# Replacements in a minibinder against the meromycolate extension acyl carrier protein

The target was the meromycolate extension acyl carrier protein from Gammaproteobacteria.

Target sequence: MNDSVIDETVASLVANLIYQVNGVLPRNIKLEDSLITDLAMDSVELIDLLMRLEEIGVTIPESDISSSLTVADIIQRVQESA

Starting binder sequence: DDEFVKELIEILKEFGFDDEDILEELIEIFVEGLKNESPDEVAKELLRFQRKFAEKISREQFKKILKEFKRVKKVVKAQ

Modelled complex:
């Protein structure tokens, strides 16, 4: 649990990217939400998010792109890139 | 599907995609994306496409392509 320290600035950035992509309000986004199954992203929304992440220097490996990919996973990748 | 494919081909040609290999690969991804309900698989195919043709297709052109795919997808699903 302690190595899962969430930087609130990164979490806010990720929540806003998700909001920009598919309109889910940041306050309705949970760390454990799956992008596909819980937040209902379609393929275009998912690639849009992935490209926005690449614009800020964050690459999600293809092996991580699955129906189990969560908001927390994205936050962790962004934090690792800082 | 046949009308979707025709419309998509015309849109891609308007964006300057005259290369038949690029056009065919992109159309195949879009057609599968309409039939396939696995968003992760379609997104991975789109990522591979973007990376494969990154030196021929700018990120801005690719963003326009995605906007058109999203628009056409909404029209098809509204039926």

All structures and effects on binding described here were computed, and none was measured.

## P39E + K63R

In the starting binder, Pro39 of helix 3 rested against the target's Ile36, Asp42 and Ser43. Lys63, in helix 4, touched target Met51 and formed a salt bridge with Glu55.

Predicted binding was improved, and this mutant became the parent sequence. Glu39 kept the proline's neighbours and added hydrogen bonds to the backbone and side chain of target Ser43, which proline cannot make. Arg63 bridged target Asp48 and Glu55, although it lay near the like-charged Arg52. Either set of polar contacts could explain the gain.

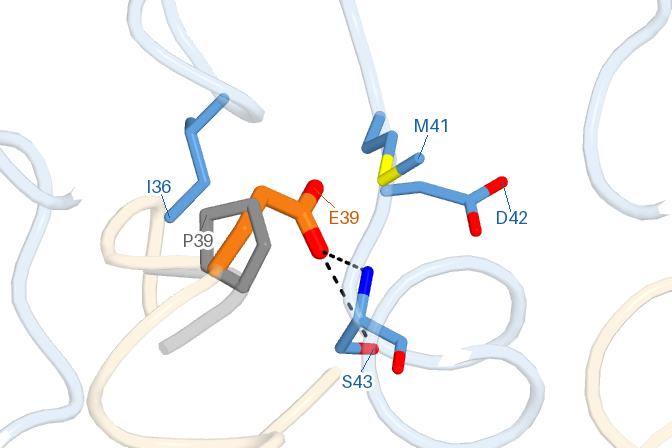
P39E beside target Ile36, Met41, Asp42 and Ser43, with the old side chain gray, the new one orange and the target's residues blue. Here and below, any dashes link polar atoms that lie close in one sampled model; the text goes by what most predictions agree on, which may be fewer bonds.

## F62Y + L66Y

Both replacements lay in binder helix 4, where Phe62 contacted target Met51 and Leu66 contacted Val44 and Ile47.

The modelled interaction got much weaker, so the parent sequence was kept. Tyr62 still met Met51, while Tyr66 touched Ile47 and Met51 but not Val44. Neither hydroxyl found a hydrogen bond to the target. Burying an unpaired polar group against this hydrophobic patch was probably costly, though the two tyrosines could not be judged separately.

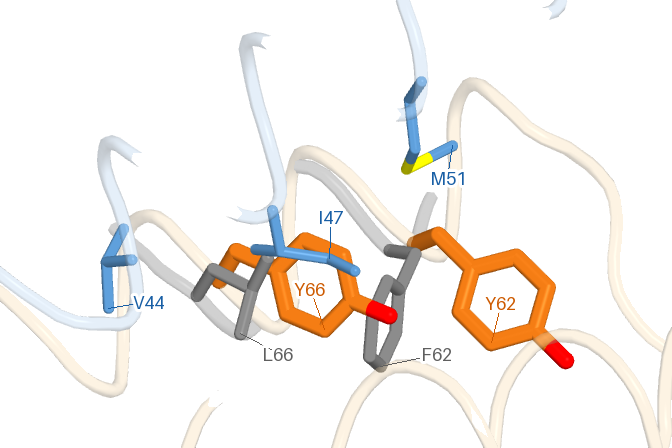
L66Y and F62Y with target Val44, Ile47 and Met51.

## Q50F

Gln50, in binder helix 3, lay against target Met51.

Phenylalanine here was predicted to be harmful and was not adopted. The ring touched Met51 but found no new partner. Elsewhere, binder Asp40 lost a hydrogen bond to the backbone of target Ser67, Arg59 lost its salt bridge to Glu54, and Leu66 left Val44. The bulky, rigid side chain may have shifted the binder's seating.

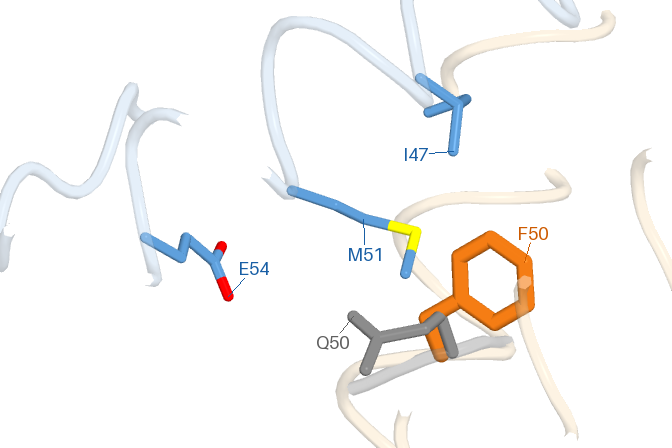
Q50F near target Ile47, Met51 and Glu54.

## D40Q + L47T

In binder helix 3, Asp40 touched target Ser66 and hydrogen-bonded to the backbone of Ser67. Leu47 sat against the target's Ile47 and Leu50.

Predicted binding was essentially unchanged, and the parent sequence stayed. Gln40 reproduced the aspartate's contacts, suggesting that the hydrogen bond needed no negative charge. The smaller Thr47 touched target Ile65 instead of the leucine's partners, so a large hydrophobic side chain appeared dispensable there.

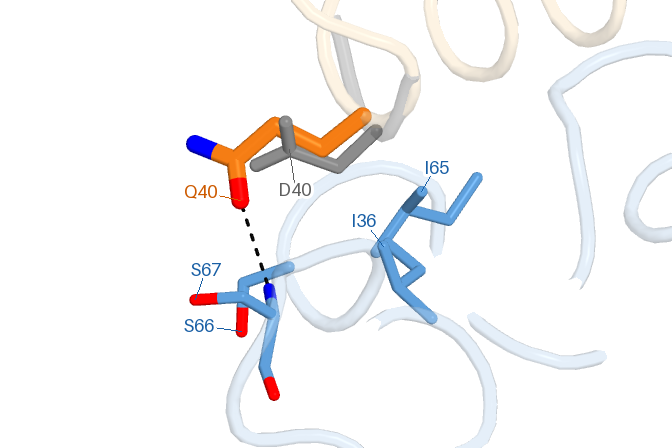
D40Q with target Ile36, Ile65, Ser66 and Ser67.

## K70E

Lys70 of binder helix 4 formed salt bridges with target Asp42 and Glu45 and leaned on Val44.

Reversing its charge reduced predicted binding, and the mutant was set aside. Glu70 still touched Val44, but the salt bridges were gone and its carboxylate lay close to Asp42. Attraction to this acidic patch had most likely turned into repulsion.

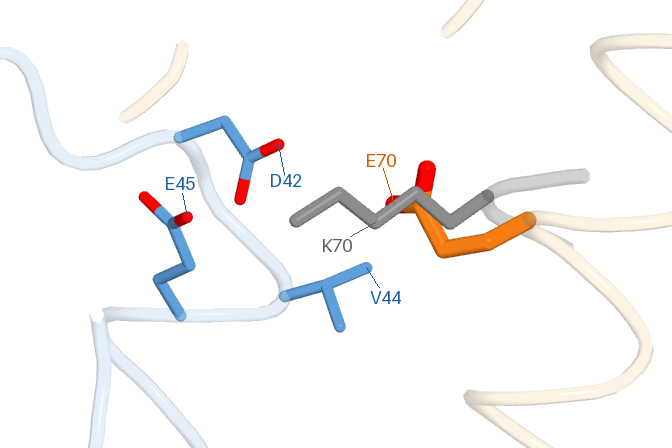
K70E facing target Asp42, Val44 and Glu45.

## R51K + R63A

Binder Arg51, in helix 3, paired with target Glu54 and hydrogen-bonded to the backbone of Ile60. Arg63 paired with target Asp48 and Glu55, close to Arg52.

The modelled interaction got weaker, and neither replacement was kept. Both Lys51 and Ala63 lacked a lasting contact with the target. Alanine cannot form a salt bridge, and lysine, though positive, is shorter than arginine and has less scope for hydrogen bonding. Either loss could have been responsible.

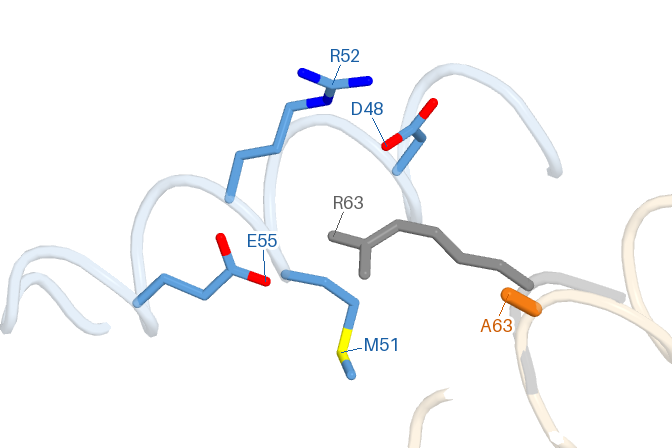
R63A with target Asp48, Met51, Arg52 and Glu55.

## L46Y

Leu46, in binder helix 3, only grazed the target's Ser43 and Ile47.

Tyrosine was predicted to be helpful, and the mutant became the new parent sequence. Its ring settled against Ser43, Val44 and Ile47, apparently filling space that leucine had left open. Binder Lys70 and Arg59 also gained hydrogen bonds to the backbone of target Val21 and Met51, respectively, while a few other contacts lapsed.

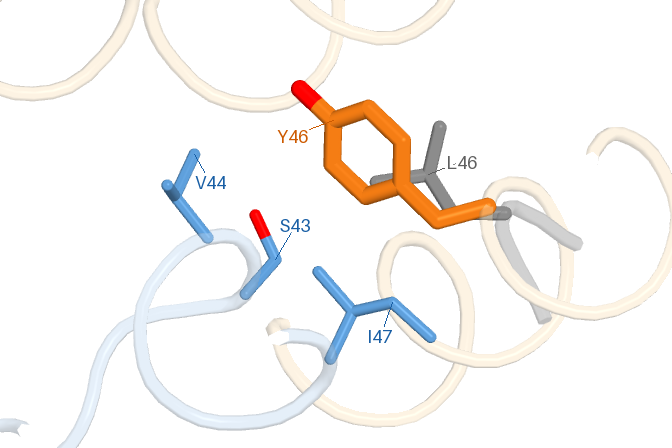
L46Y against target Ser43, Val44 and Ile47.

## V42L + K70Q

Binder Val42, in helix 3, touched target Ser43. Lys70 now lay along target Val44, Glu45 and Asp48, forming a salt bridge with Asp48 and a hydrogen bond to the backbone of Val21.

Together the replacements were predicted to be harmless, but they offered no gain and were not carried forward. Leu42 kept the Ser43 contact. Gln70 stayed against Val44 and hydrogen-bonded to target Asp42. Unlike glutamate, a neutral amide can donate a hydrogen bond to the acidic patch, which may have offset the lost salt bridge.

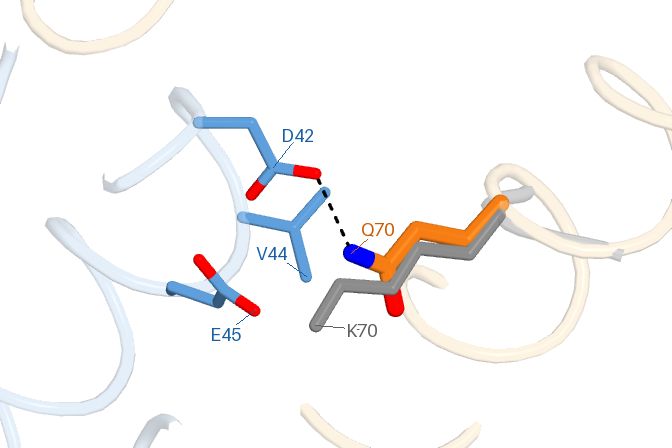
K70Q with target Asp42, Val44 and Glu45, the old binder superimposed on the new pose.

## D40E + I57V

Binder Asp40 contacted target Ile65 and Ser66 and the backbone of Ser67. Ile57, in a binder loop, had no persistent contact with the target.

Predicted binding was reduced, leaving the parent sequence in place. Glu40 kept the Ser66 contact and the Ser67 hydrogen bond but lost Ile65, and Val57 remained out of contact. Binder Lys70 also lost its salt bridge to target Asp48. Because the similarly long glutamine had been tolerated at position 40, length alone seemed an unlikely cause, and the contacts gave no clear explanation.

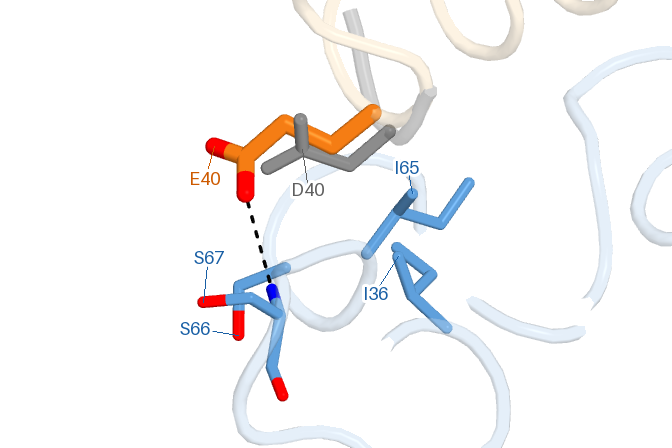
D40E beside target Ile36, Ile65, Ser66 and Ser67.

## E32K

Glu32, in binder helix 2, did not engage the target.

This charge reversal made no appreciable difference to predicted binding and was not retained. Lys32 was also out of contact. Added positive charge seemed of little use without an acidic partner within reach.

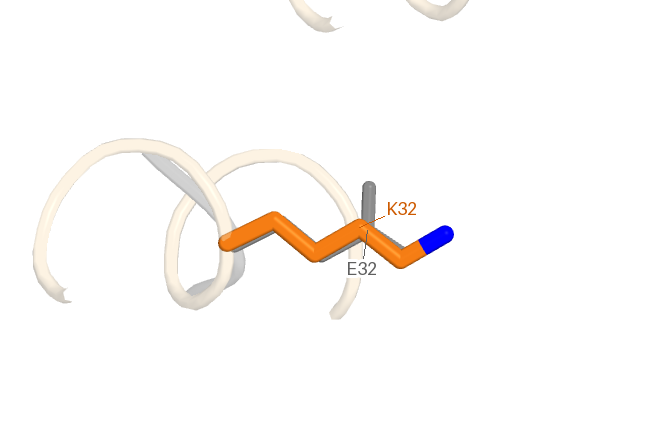
E32K, with no target residue close enough to be drawn.

## E39D + F62Y

Binder Glu39 touched target Ile36 and Asp42 and hydrogen-bonded to both the backbone and side chain of Ser43. Phe62 rested on target Ile47 and Met51.

Predicted binding was sharply reduced, and the mutant was discarded. The shorter Asp39 held the backbone hydrogen bond but lost the one to the serine side chain, while Tyr62 touched only Met51. F62Y had now appeared in both mutants with large losses, making its hydroxyl a likely culprit, although it was never tested alone.

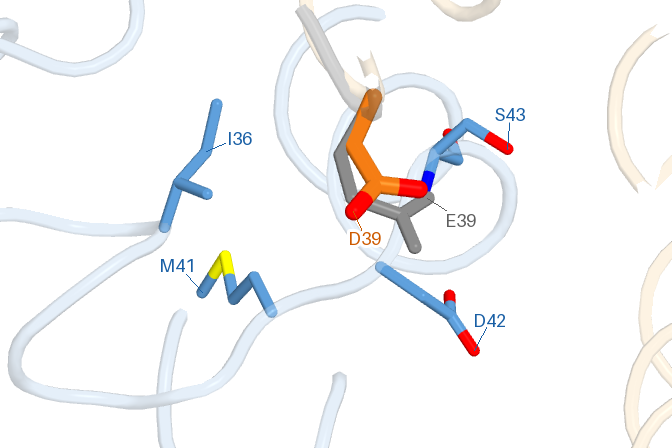
E39D with target Ile36, Met41, Asp42 and Ser43.

## L47M

In the parent sequence, binder Leu47 contacted only the target's Ile47.

With methionine the modelled interaction was about as strong as before, and leucine stayed. Met47 reached target Leu50, Glu62 and Ile65, and binder Arg51 gained a salt bridge to Glu62. As the threonine mutant had suggested, the extent of nonpolar contact at this position appeared to matter little.

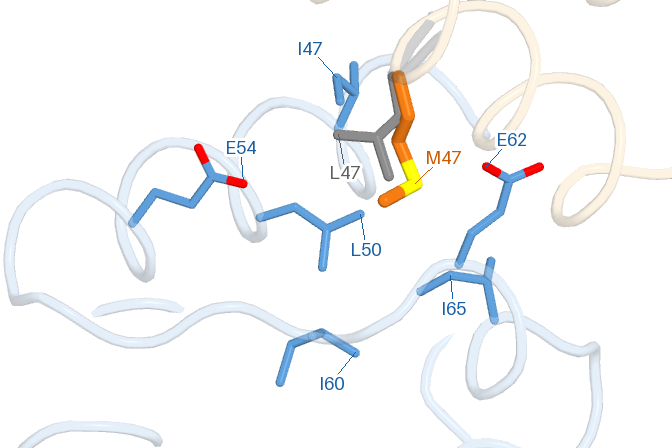
L47M among target Ile47, Leu50, Glu54, Ile60, Glu62 and Ile65.

## R48E + L66F

Arg48, in binder helix 3, lay against target Glu62 and formed a salt bridge with it. Leu66 contacted target Val44 and Ile47.

Predicted binding was about the same, so the parent sequence was retained. Glu48 stayed beside Glu62 despite their like charges, and Phe66 touched Ile47 and Met51, as Tyr66 had. Unless the two effects cancelled, this salt bridge contributed little and position 66 had room for a ring. Bulk at 66 was therefore an unlikely explanation for the earlier result with paired tyrosines.

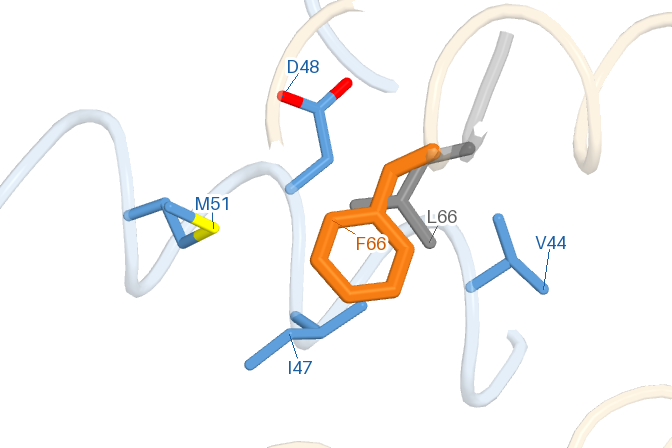
L66F with target Val44, Ile47, Asp48 and Met51.

## K70S + K73H

Binder Lys70 reached target Val21, Val44, Glu45 and Asp48. Lys73, one turn further along helix 4, formed a salt bridge with target Asp42.

The pair was predicted to be harmful and was dropped. Ser70 only brushed Asp42, Val44 and Glu45, and His73 touched Asp42 without a salt bridge. Serine probably lacked the reach of lysine or glutamine, and histidine is mostly uncharged at neutral pH, so both may have loosened the hold on the acidic patch.

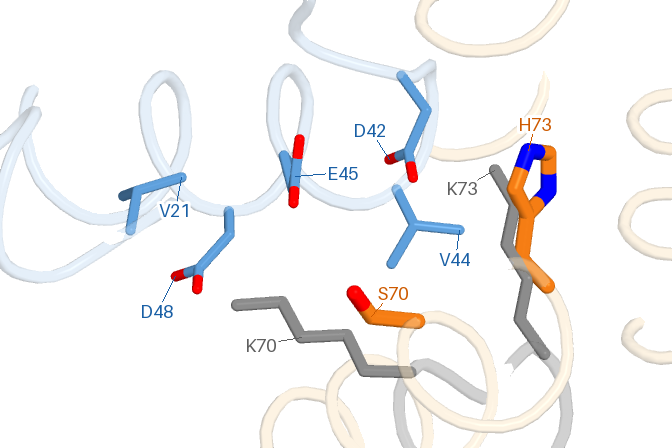
K70S and K73H near target Val21, Asp42, Val44, Glu45 and Asp48.

## Y46M + R51L

Binder Tyr46 covered target Ser43, Val44 and Ile47, and Arg51 paired with target Glu54.

The modelled interaction got weaker, and the parent sequence stood. Met46 touched only Ile47, and Leu51 made no stable contact. Binder Lys70 also lost its bonds to target Val21 and Asp48. The result was consistent with a preference for a broad ring at 46 and arginine at 51, but could not apportion the loss between them.

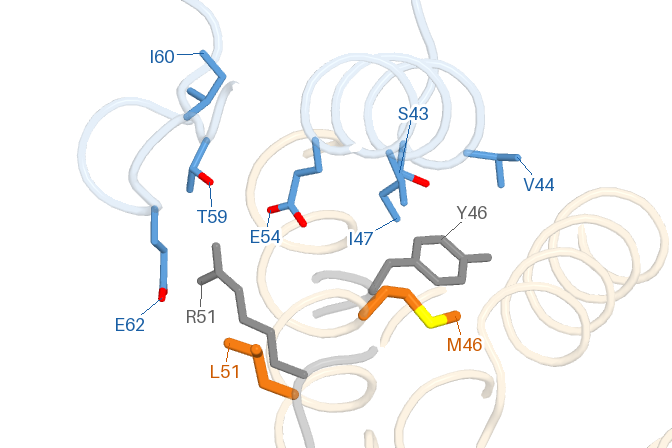
Y46M and R51L with target Ser43, Val44, Ile47, Glu54, Thr59, Ile60 and Glu62.

## L47Q + F53Y

Both replacements lay in binder helix 3. Leu47 touched the target's Ile47, whereas Phe53 had no regular target contact.

Predicted binding was improved, and both replacements were carried forward. Gln47 exchanged the hydrophobic contact for a hydrogen bond to the backbone of target Ile60, which neither threonine nor methionine had made. That bond was a plausible source of the gain, although Tyr53, still out of contact, could have acted indirectly.

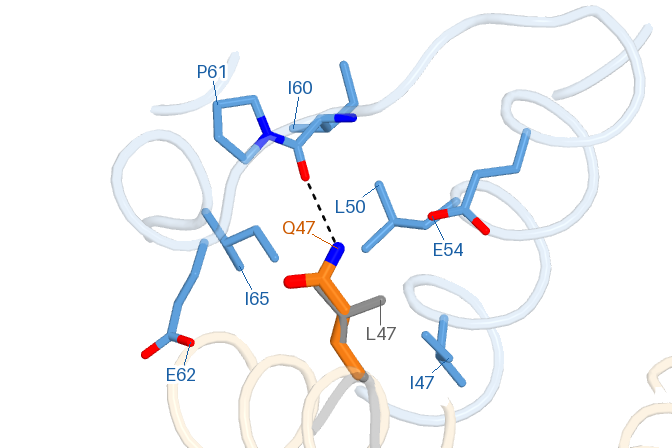
L47Q among target Ile47, Leu50, Glu54, Ile60, Pro61, Glu62 and Ile65.

## The resulting design

The best design overall carried P39E + L46Y + L47Q + F53Y + K63R. Its predicted binding was greatly improved over the start, and its interface was modelled with confidence.

Final binder sequence: DDEFVKELIEILKEFGFDDEDILEELIEIFVEGLKNESEDEVAKEYQRFQRKYAEKISREQFRKILKEFKRVKKVVKAQ

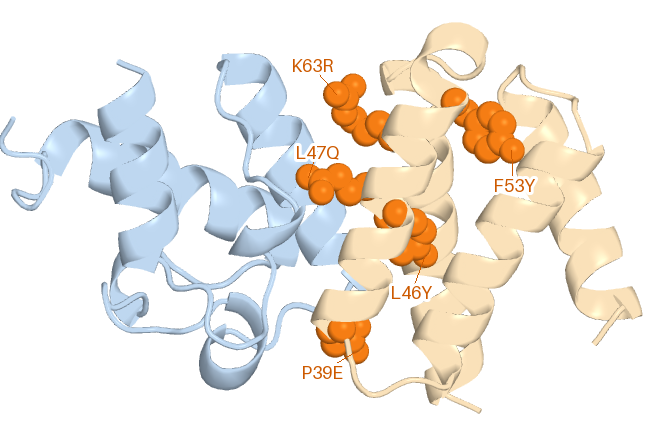
The whole final complex, with the target pale blue, the binder pale orange and the side chains that differ from the start as orange spheres.

## What the predictions favored

Binder helices 3 and 4 carried the interface. Over the target's hydrophobic Val44, Ile47 and Met51, the predictions favored tyrosine at binder position 46, phenylalanine at 62 and leucine or phenylalanine at 66, with Phe69 also covering Val44.

Around this patch they favored long, positive side chains facing the target's acids: binder Arg51 and Arg59 toward Glu54, Arg63 toward Glu55, Lys70 toward Asp48 and Lys73 toward Asp42. Glutamine appeared an acceptable substitute at 70, and the charge at 48 seemed less important. The favored design also made hydrogen bonds to the target's backbone, from binder Glu39 to Ser43, Asp40 to Ser67 and Gln47 to Ile60.

The predictions argued directly against a negative charge at binder position 70 and phenylalanine at 50. On evidence from paired replacements, they also argued against shortening the basic side chains at 51, 63, 70 and 73 so that their polar contacts were lost and, most strongly, against tyrosine at 62.